The target is protein GlcG from Marinobacterium, possibly just one domain of it. Its site combines a largely hydrophobic patch of strands, an adjacent helix with acidic side chains, and nearby loop residues.

Target sequence: MSIAICDAGGHLLQFCRMDGAFVGSADIAMRKANTSAMFNAPSGVLGELVRKKALTGFELSNDGLMLFGGGLPIRIDGELIGAIGVSGGSAEQDVDVATEALEVLQ

Starting 72-residue minibinder: SLFRFDPDPATGKVKVTLLRPLKANPNDPDDVARVAMLMALRRIAEHAGPGKVGLPRERVEREYARQAALVQ

Predicted structure:
């Protein structure tokens, strides 16, 4: 898996690609984090919206969005301070890791 | 030690327990990011059974330990 964490402006703060993770998972993790920061929403929720509202092409905006599960906004006291993106597992595994990563911040 | 690894023989998974509280300074985005990374790696190590995340368990635990050392 790859894990990316950015600030509210999308600037990378922390990144890790685990040994043996596909190199392509690195960019996907960073884009999931950026997507979640830019829209203050989980990347998987945005993907569902695209499917439900027939918004094909939305993913090309903002220099490319990643619209499947694994990106989560980081909020402290309701304020967006950053986002996390996880890639390299199933969408469900990526969301699980991202969710647990933020548990202690609550 | 900051972490304890407890295998669960019923599931084949490993529970990774923090032995000291891990709290982020909410006014420091770098500290928030560091804590979130550690917790993500902890969760990956807990699910690093037989190749579920594309890495051998031993490699995931080693990377987790490497990243966790940066907290100390």
């Amino acid at each position: 898996m790859s894990i990316a964490i950015c600030d509210a402006g999308g600037h990378l703060l922390q990144f890790c690609r685990m040994d043996g993770a596909f190199v392509g998972s690195a960019d996907i993790a960073m884009r999931k984090a950026n997507t979640s920061a830019m829209f203050n929403a989980p990347s998987g929720v945005l993907g569902e919206l695209v499917r439900k509202k027939a918004l094909t092409g939305f993913e090309l905006s903002n220099d490319g969005l990643m619209l499947f599960g694994g990106g989560l906004p980081i909020r402290i006291d309701g304020e967006l301070i950053g986002a996390i993106g996880v890639s390299g597992g199933s969408a469900e595994q990526d969301v699980d890791v991202a969710t647990e990563a933020l548990e202690v911040l609550q | 030690s900051l972490f304890r690894f407890d295998p669960d023989p019923a599931t084949g998974k490993v529970k990774v327990t923090l032995l000291r509280p891990l709290k982020a300074n909410p006014n420091d985005p770098d500290d928030v990011a560091r804590v979130a990374m550690l917790m993500a790696l902890r969760r990956i190590a807990e699910h690093a059974g037989p190749g579920k995340v594309g890495l051998p368990r031993e490699r995931v635990e080693r990377e987790y330990a490497r990243q966790a050392a940066l907290v100390q």

The binder's first helix lies across target strand residues I3, I5 and C16 and along the target helix from D96 to L105. All structures and binding effects here come from computation, not measurement. Mutations are always in the binder, and each variant is built on and compared with the incumbent, the best design so far.

## Variant 1: A36V, I44S

On the first helix, A36 only grazes target I5, A101, L102 and L105, while I44 rests against target M1, I3 and V97. The pair is predicted to help binding and becomes the incumbent. V36 now sits firmly against the residues alanine grazed, and S44 touches target M18 and V97. Valine probably fills spare hydrophobic space, though its effect cannot be separated from serine's.

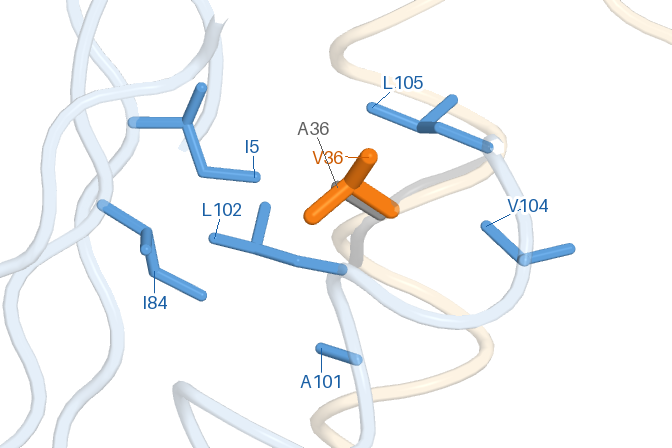
A36V among target I5, A101, L102 and L105, with the old side chain gray, the new one orange and target residues blue. In every panel, a dashed line is a polar contact in that particular model; a bond that most other predictions lack is treated as absent in the text.

## Variant 2: M39Q, P50A

First-helix M39 lies against target A101 and V104; loop residue P50 has no lasting contact. The predicted consequence is greatly strengthened binding, so both mutations carry forward. Q39 keeps methionine's contacts and hydrogen-bonds to the backbone of target E100, while A50 stays clear. An amide may suit this partly polar spot, but a change in the loop could also contribute.

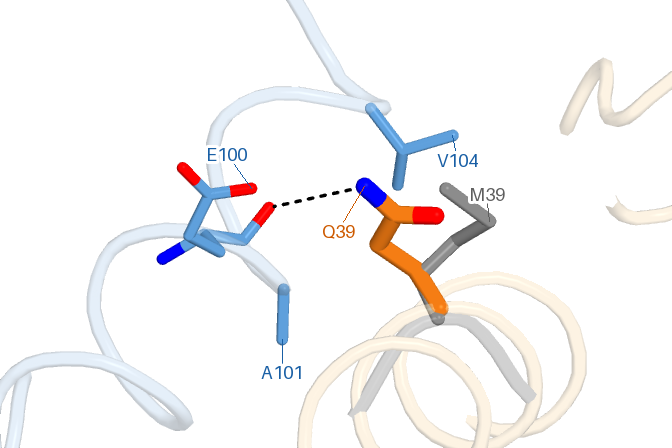
M39Q beside target E100, A101 and V104.

## Variant 3: R42Y, E63L

R42 forms a salt bridge with target E100. On the second helix, E63 touches target M18 and D19, despite sharing the aspartate's charge. This variant should bind far less tightly than the incumbent. Y42 loses contact, L63 merely brushes target Q14, and binder R43 loses its bridge to target D96. The lost charge pairs plausibly outweigh any relief from repulsion.

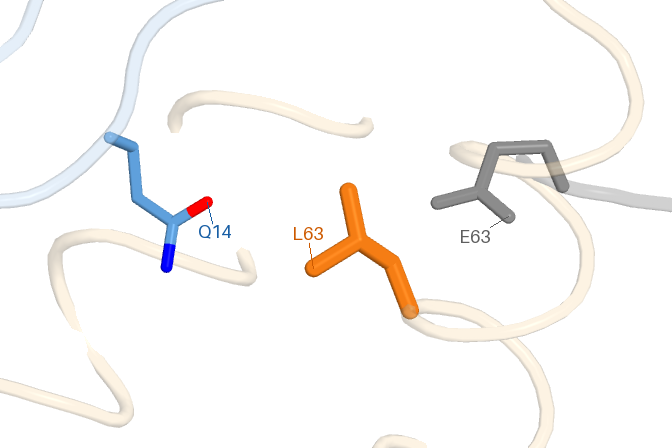
E63L near target Q14, with the old binder overlaid on the new pose.

## Variant 4: V36W, R43I

V36 occupies the hydrophobic pocket by target I5 and L105, while R43 pairs with target D96 and lies along V97 and E100. This variant is modelled to bind much more weakly, and no reliable placement emerges. Tryptophan is probably too large for the pocket, and isoleucine cannot form a salt bridge; either could be responsible.

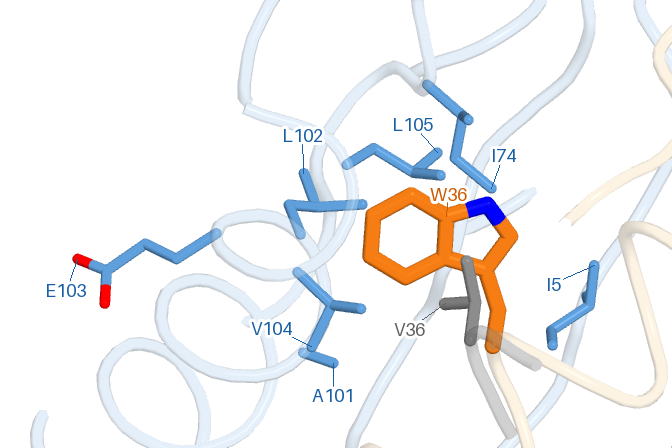
V36W with target I5, I74, A101, L102 and L105.

## Variant 5: L41I, E63P

First-helix L41 touches target C16, and E63 touches target M18 and D19. Predicted binding strength is lower than the incumbent's. The binder shifts: I41 reaches target C16 and M18, but P63 makes no contact, and binder Y64 and Q67 leave M18. Proline, which lacks a backbone NH, may distort the second helix.

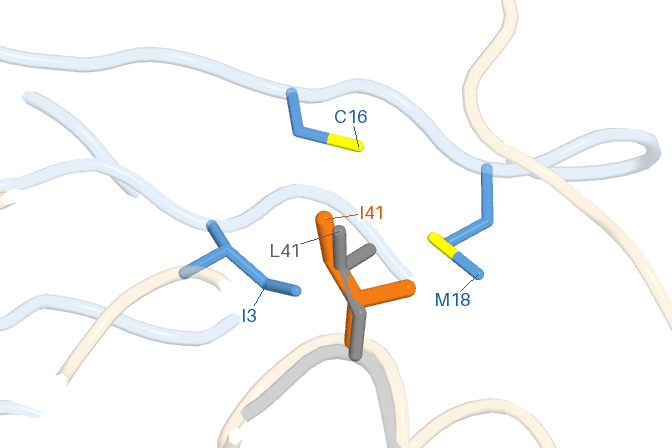
L41I near target I3, C16 and M18.

## Variant 6: E63T, Q67I

Both sit on the second helix, E63 against target M18 and D19, Q67 against target C16 and M18. Together the mutations are predicted to hurt binding badly. Neither new residue holds a contact. These beta-branched side chains have less reach and favor helices less, which may loosen this edge of the interface.

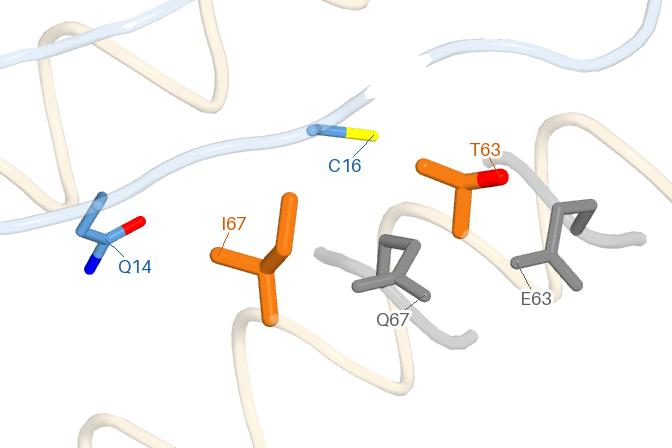
E63T and Q67I with target Q14 and C16, the old binder overlaid on the new pose.

## Variant 7: H47F, Y64F

First-helix H47 touches target Q93 and hydrogen-bonds to D96; second-helix Y64 rests on target M18. The computed consequence is sharply weakened binding. F47 meets target M1, Q93, D96 and V97 but cannot make that hydrogen bond, and F64 loses contact. Broader nonpolar contact apparently fails to compensate for those losses.

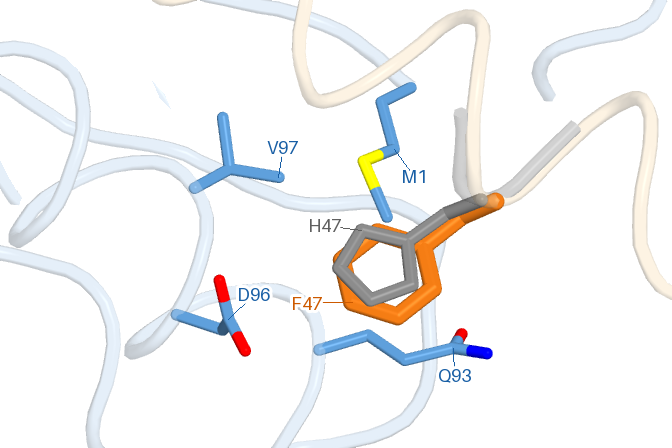
H47F with target M1, Q93, D96 and V97.

## Variant 8: L22Y, V36I

Loop residue L22 leans on target V104, and V36 fills the pocket lined by target I5, A101, L102 and L105. The variant should bind much less tightly than the incumbent. Y22 loses contact. I36 keeps valine's partners and adds target I74, but binder V32 leaves target L105, and Y64 and Q67 leave target M18. Even one extra carbon may nudge the binder out of position, though tyrosine could share the blame.

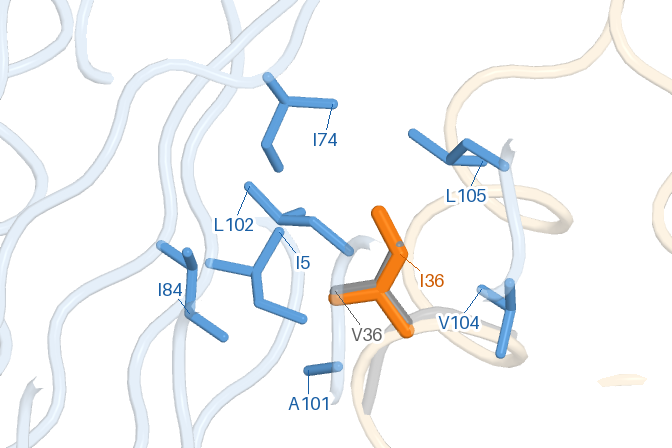
V36I among target I5, I74, A101, L102 and L105.

## Variant 9: R57L, E61A

Neither of these second-helix residues has a lasting target contact. This variant is predicted to bind more tightly, and it becomes the incumbent. L57 and A61 also stay off the target, but binder E63 gains a hydrogen bond to the backbone of target D19, and R66 forms a salt bridge with D19. Binder L22 loosens from target V104. The benefit looks indirect, perhaps through how the second helix settles.

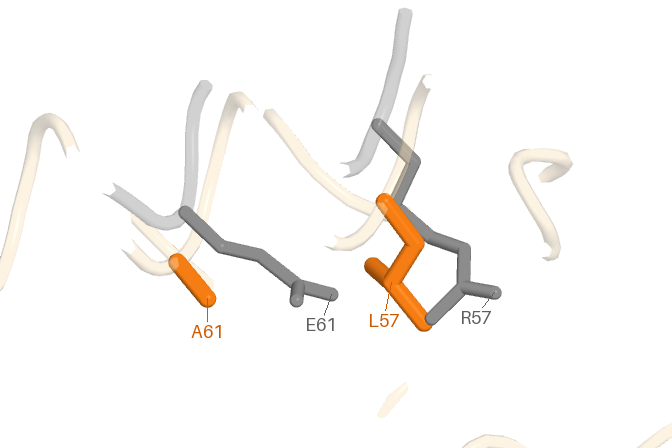
R57L and E61A, with no target residue close enough to draw.

## Variant 10: A40R, L41Q

In the first helix, A40 sits against target I3 and L41 against target C16. Predicted binding falls far below the incumbent's, with no dependable bound arrangement. A bulky charged residue and a polar amide probably both fit poorly on this hydrophobic surface.

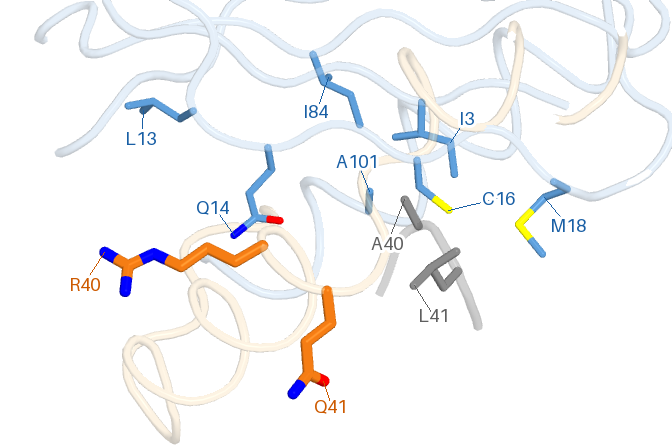
A40R and L41Q overlaid on the earlier design's pose, near target I3, C16, M18 and I84.

## Variant 11: L22G, R43K

L22 now only skims target V104, while R43 bridges to target D96 and lies along V97 and E100. These mutations are predicted to hurt binding severely. Both new residues keep the old contacts, yet binder R42 loses its bridge to target E100, and E63 its hydrogen bond to target D19. The local contacts don't explain this; lysine's different geometry or glycine's flexibility may matter.

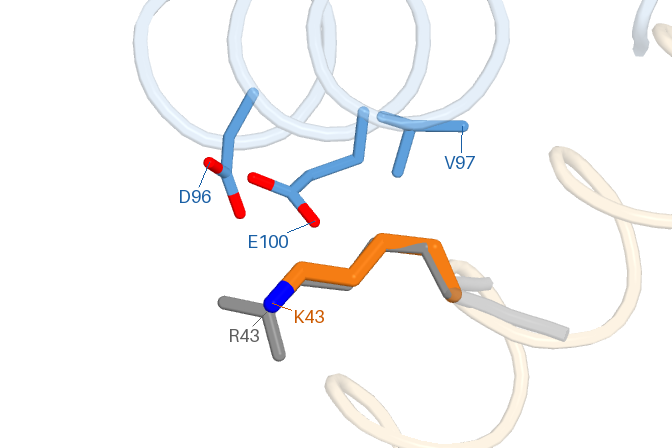
R43K with target D96, V97 and E100.

## Variant 12: E63K, V71T

E63 touches target M18 and hydrogen-bonds to the D19 backbone; V71, at the end of the second helix, grazes target Q14. The expected consequence is much weaker binding. Neither replacement contacts the target, binder R66 loses target D19, and Y64 and Q67 leave target M18. Although lysine could in principle pair with D19, glutamate's fit seems to matter more than its unfavorable charge.

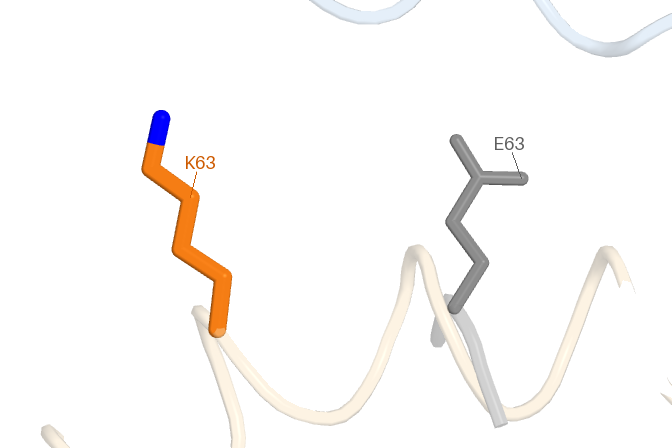
E63K with the old binder overlaid on the new pose and no target residue near enough to draw.

## Variant 13: P29W, A40V

On the first helix, P29 lightly touches target L13, and A40 rests on target I3. This variant should bind far more weakly than the incumbent, and its position on the target is uncertain. As with arginine, enlarging residue 40 may crowd the helix off the strands, although W29 could also interfere.

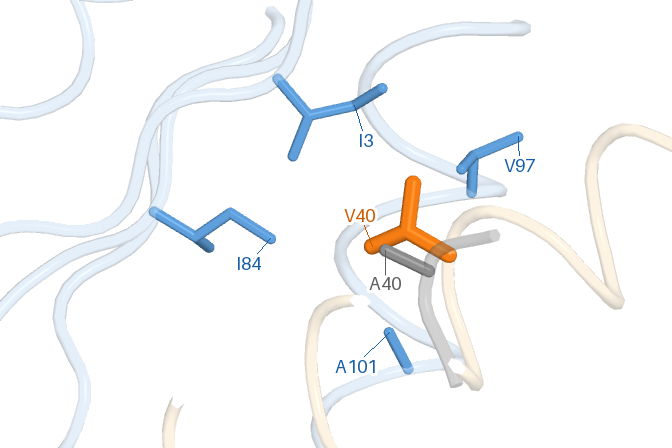
A40V near target I3, I84, V97 and A101.

## Variant 14: L41M, E63F

L41 contacts target C16, and E63 lies against target M18 and D19. The variant is computed to bind much less tightly. Both replacements keep those neighbors, but phenylalanine cannot hydrogen-bond through its side chain, and binder R66 loses its bridge to target D19. Binder E46 also approaches the like-charged target E100. Nonpolar contact seems a poor substitute for the polar network at D19.

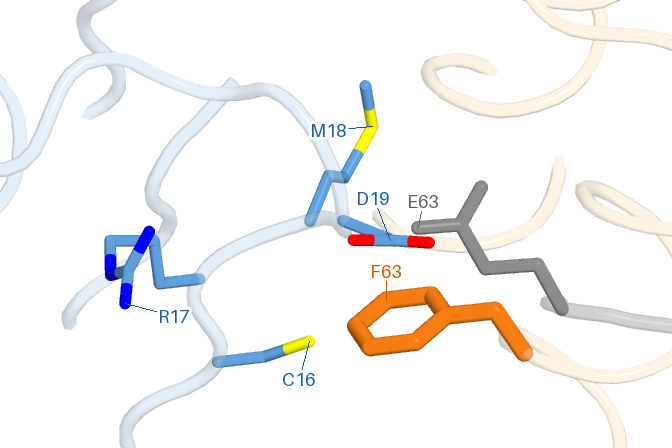
E63F beside target C16, R17, M18 and D19.

## Variant 15: A33I, E63Y

First-helix A33 touches target I5 and L13, while E63 sits at target M18 and D19. Modelled binding strength is far lower than the incumbent's. I33 finds no new partners, Y63 makes no lasting contact, and binder Y64, R66 and Q67 lose their hold on the target loop. Losing E63 is a likely cause, though I33 may add crowding.

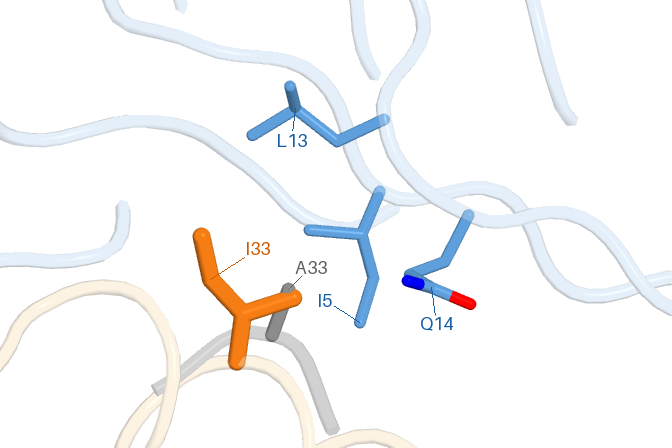
A33I with target I5, L13 and Q14.

## Variant 16: Q39M, S44A

Q39 lies against target A101 and V104, and S44 against target V97. The pair is predicted to hurt binding greatly. M39 keeps the same neighbors and A44 adds target M18, but binder E63 loses M18 and its hydrogen bond to target D19. The result fits the earlier hint that glutamine suits position 39, though S44A clouds the comparison and local contacts explain little.

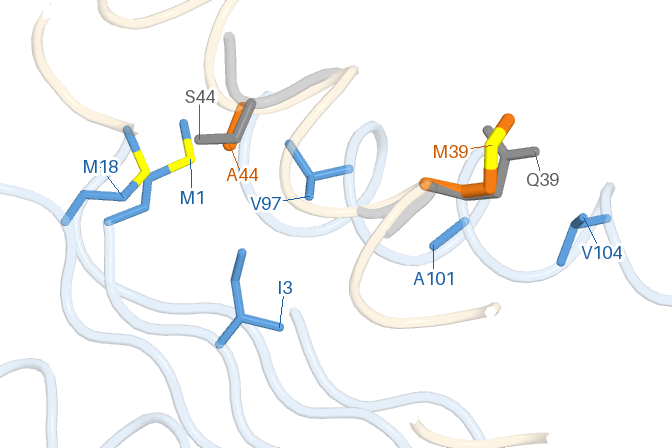
Q39M and S44A with target M18, V97, A101 and V104.

## Variant 17: A40L, R42K

A40 sits against target I3, and R42 pairs with target E100. The predicted consequence is greatly weakened binding, with no trustworthy placement. Lysine preserves the charge, so suspicion falls mainly on leucine: every larger residue tried at 40 comes with a poorly defined complex, albeit always alongside another mutation.

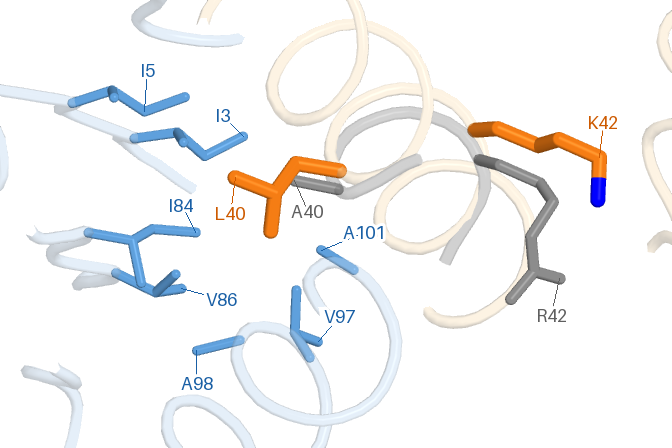
A40L and R42K with target I3, I5, I84, V97 and A101.

## The final design and what the target wants

The best design is variant 9, carrying A36V, M39Q, I44S, P50A, R57L and E61A. It is predicted to bind far better than the start, with a confidently modelled interface.

Final sequence: SLFRFDPDPATGKVKVTLLRPLKANPNDPDDVARVVMLQALRRSAEHAGAGKVGLPLERVAREYARQAALVQ

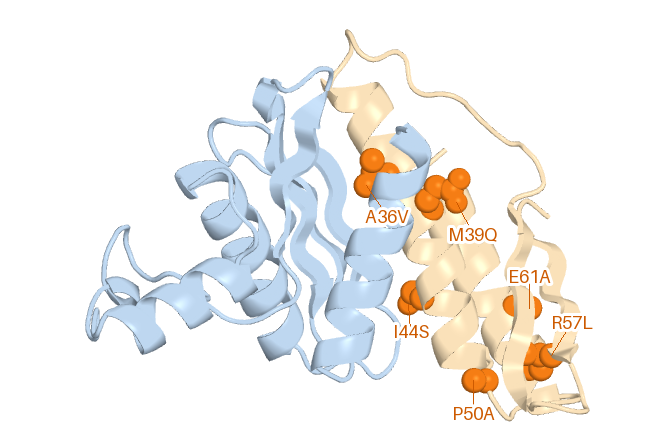
The whole final complex, with the target pale blue, the binder pale orange and side chains that differ from the start as orange spheres.

Since mutations always come in pairs, single-position preferences remain inferences. The predictions favor a closely fitted hydrophobic face on the binder's first helix: valine at 36 in the pocket by target I5 and L105, alanine at 40 against target I3, and V32, A33, V35, M37 and L41 around them. Avoid extra bulk at 36 and especially 40.

Along the target helix, they favor polar partners: binder R42 for target E100, R43 and H47 for target D96, and Q39 over target A101 and V104, although its backbone hydrogen bond is absent from the final model. Serine works at 44, and neither variant swapping arginine for lysine holds up.

On the second helix, they favor E63 and R66 at target D19, with Y64 and Q67 on target M18. Avoid replacing E63 merely because it faces another acid: every variant that does so is predicted to bind more weakly.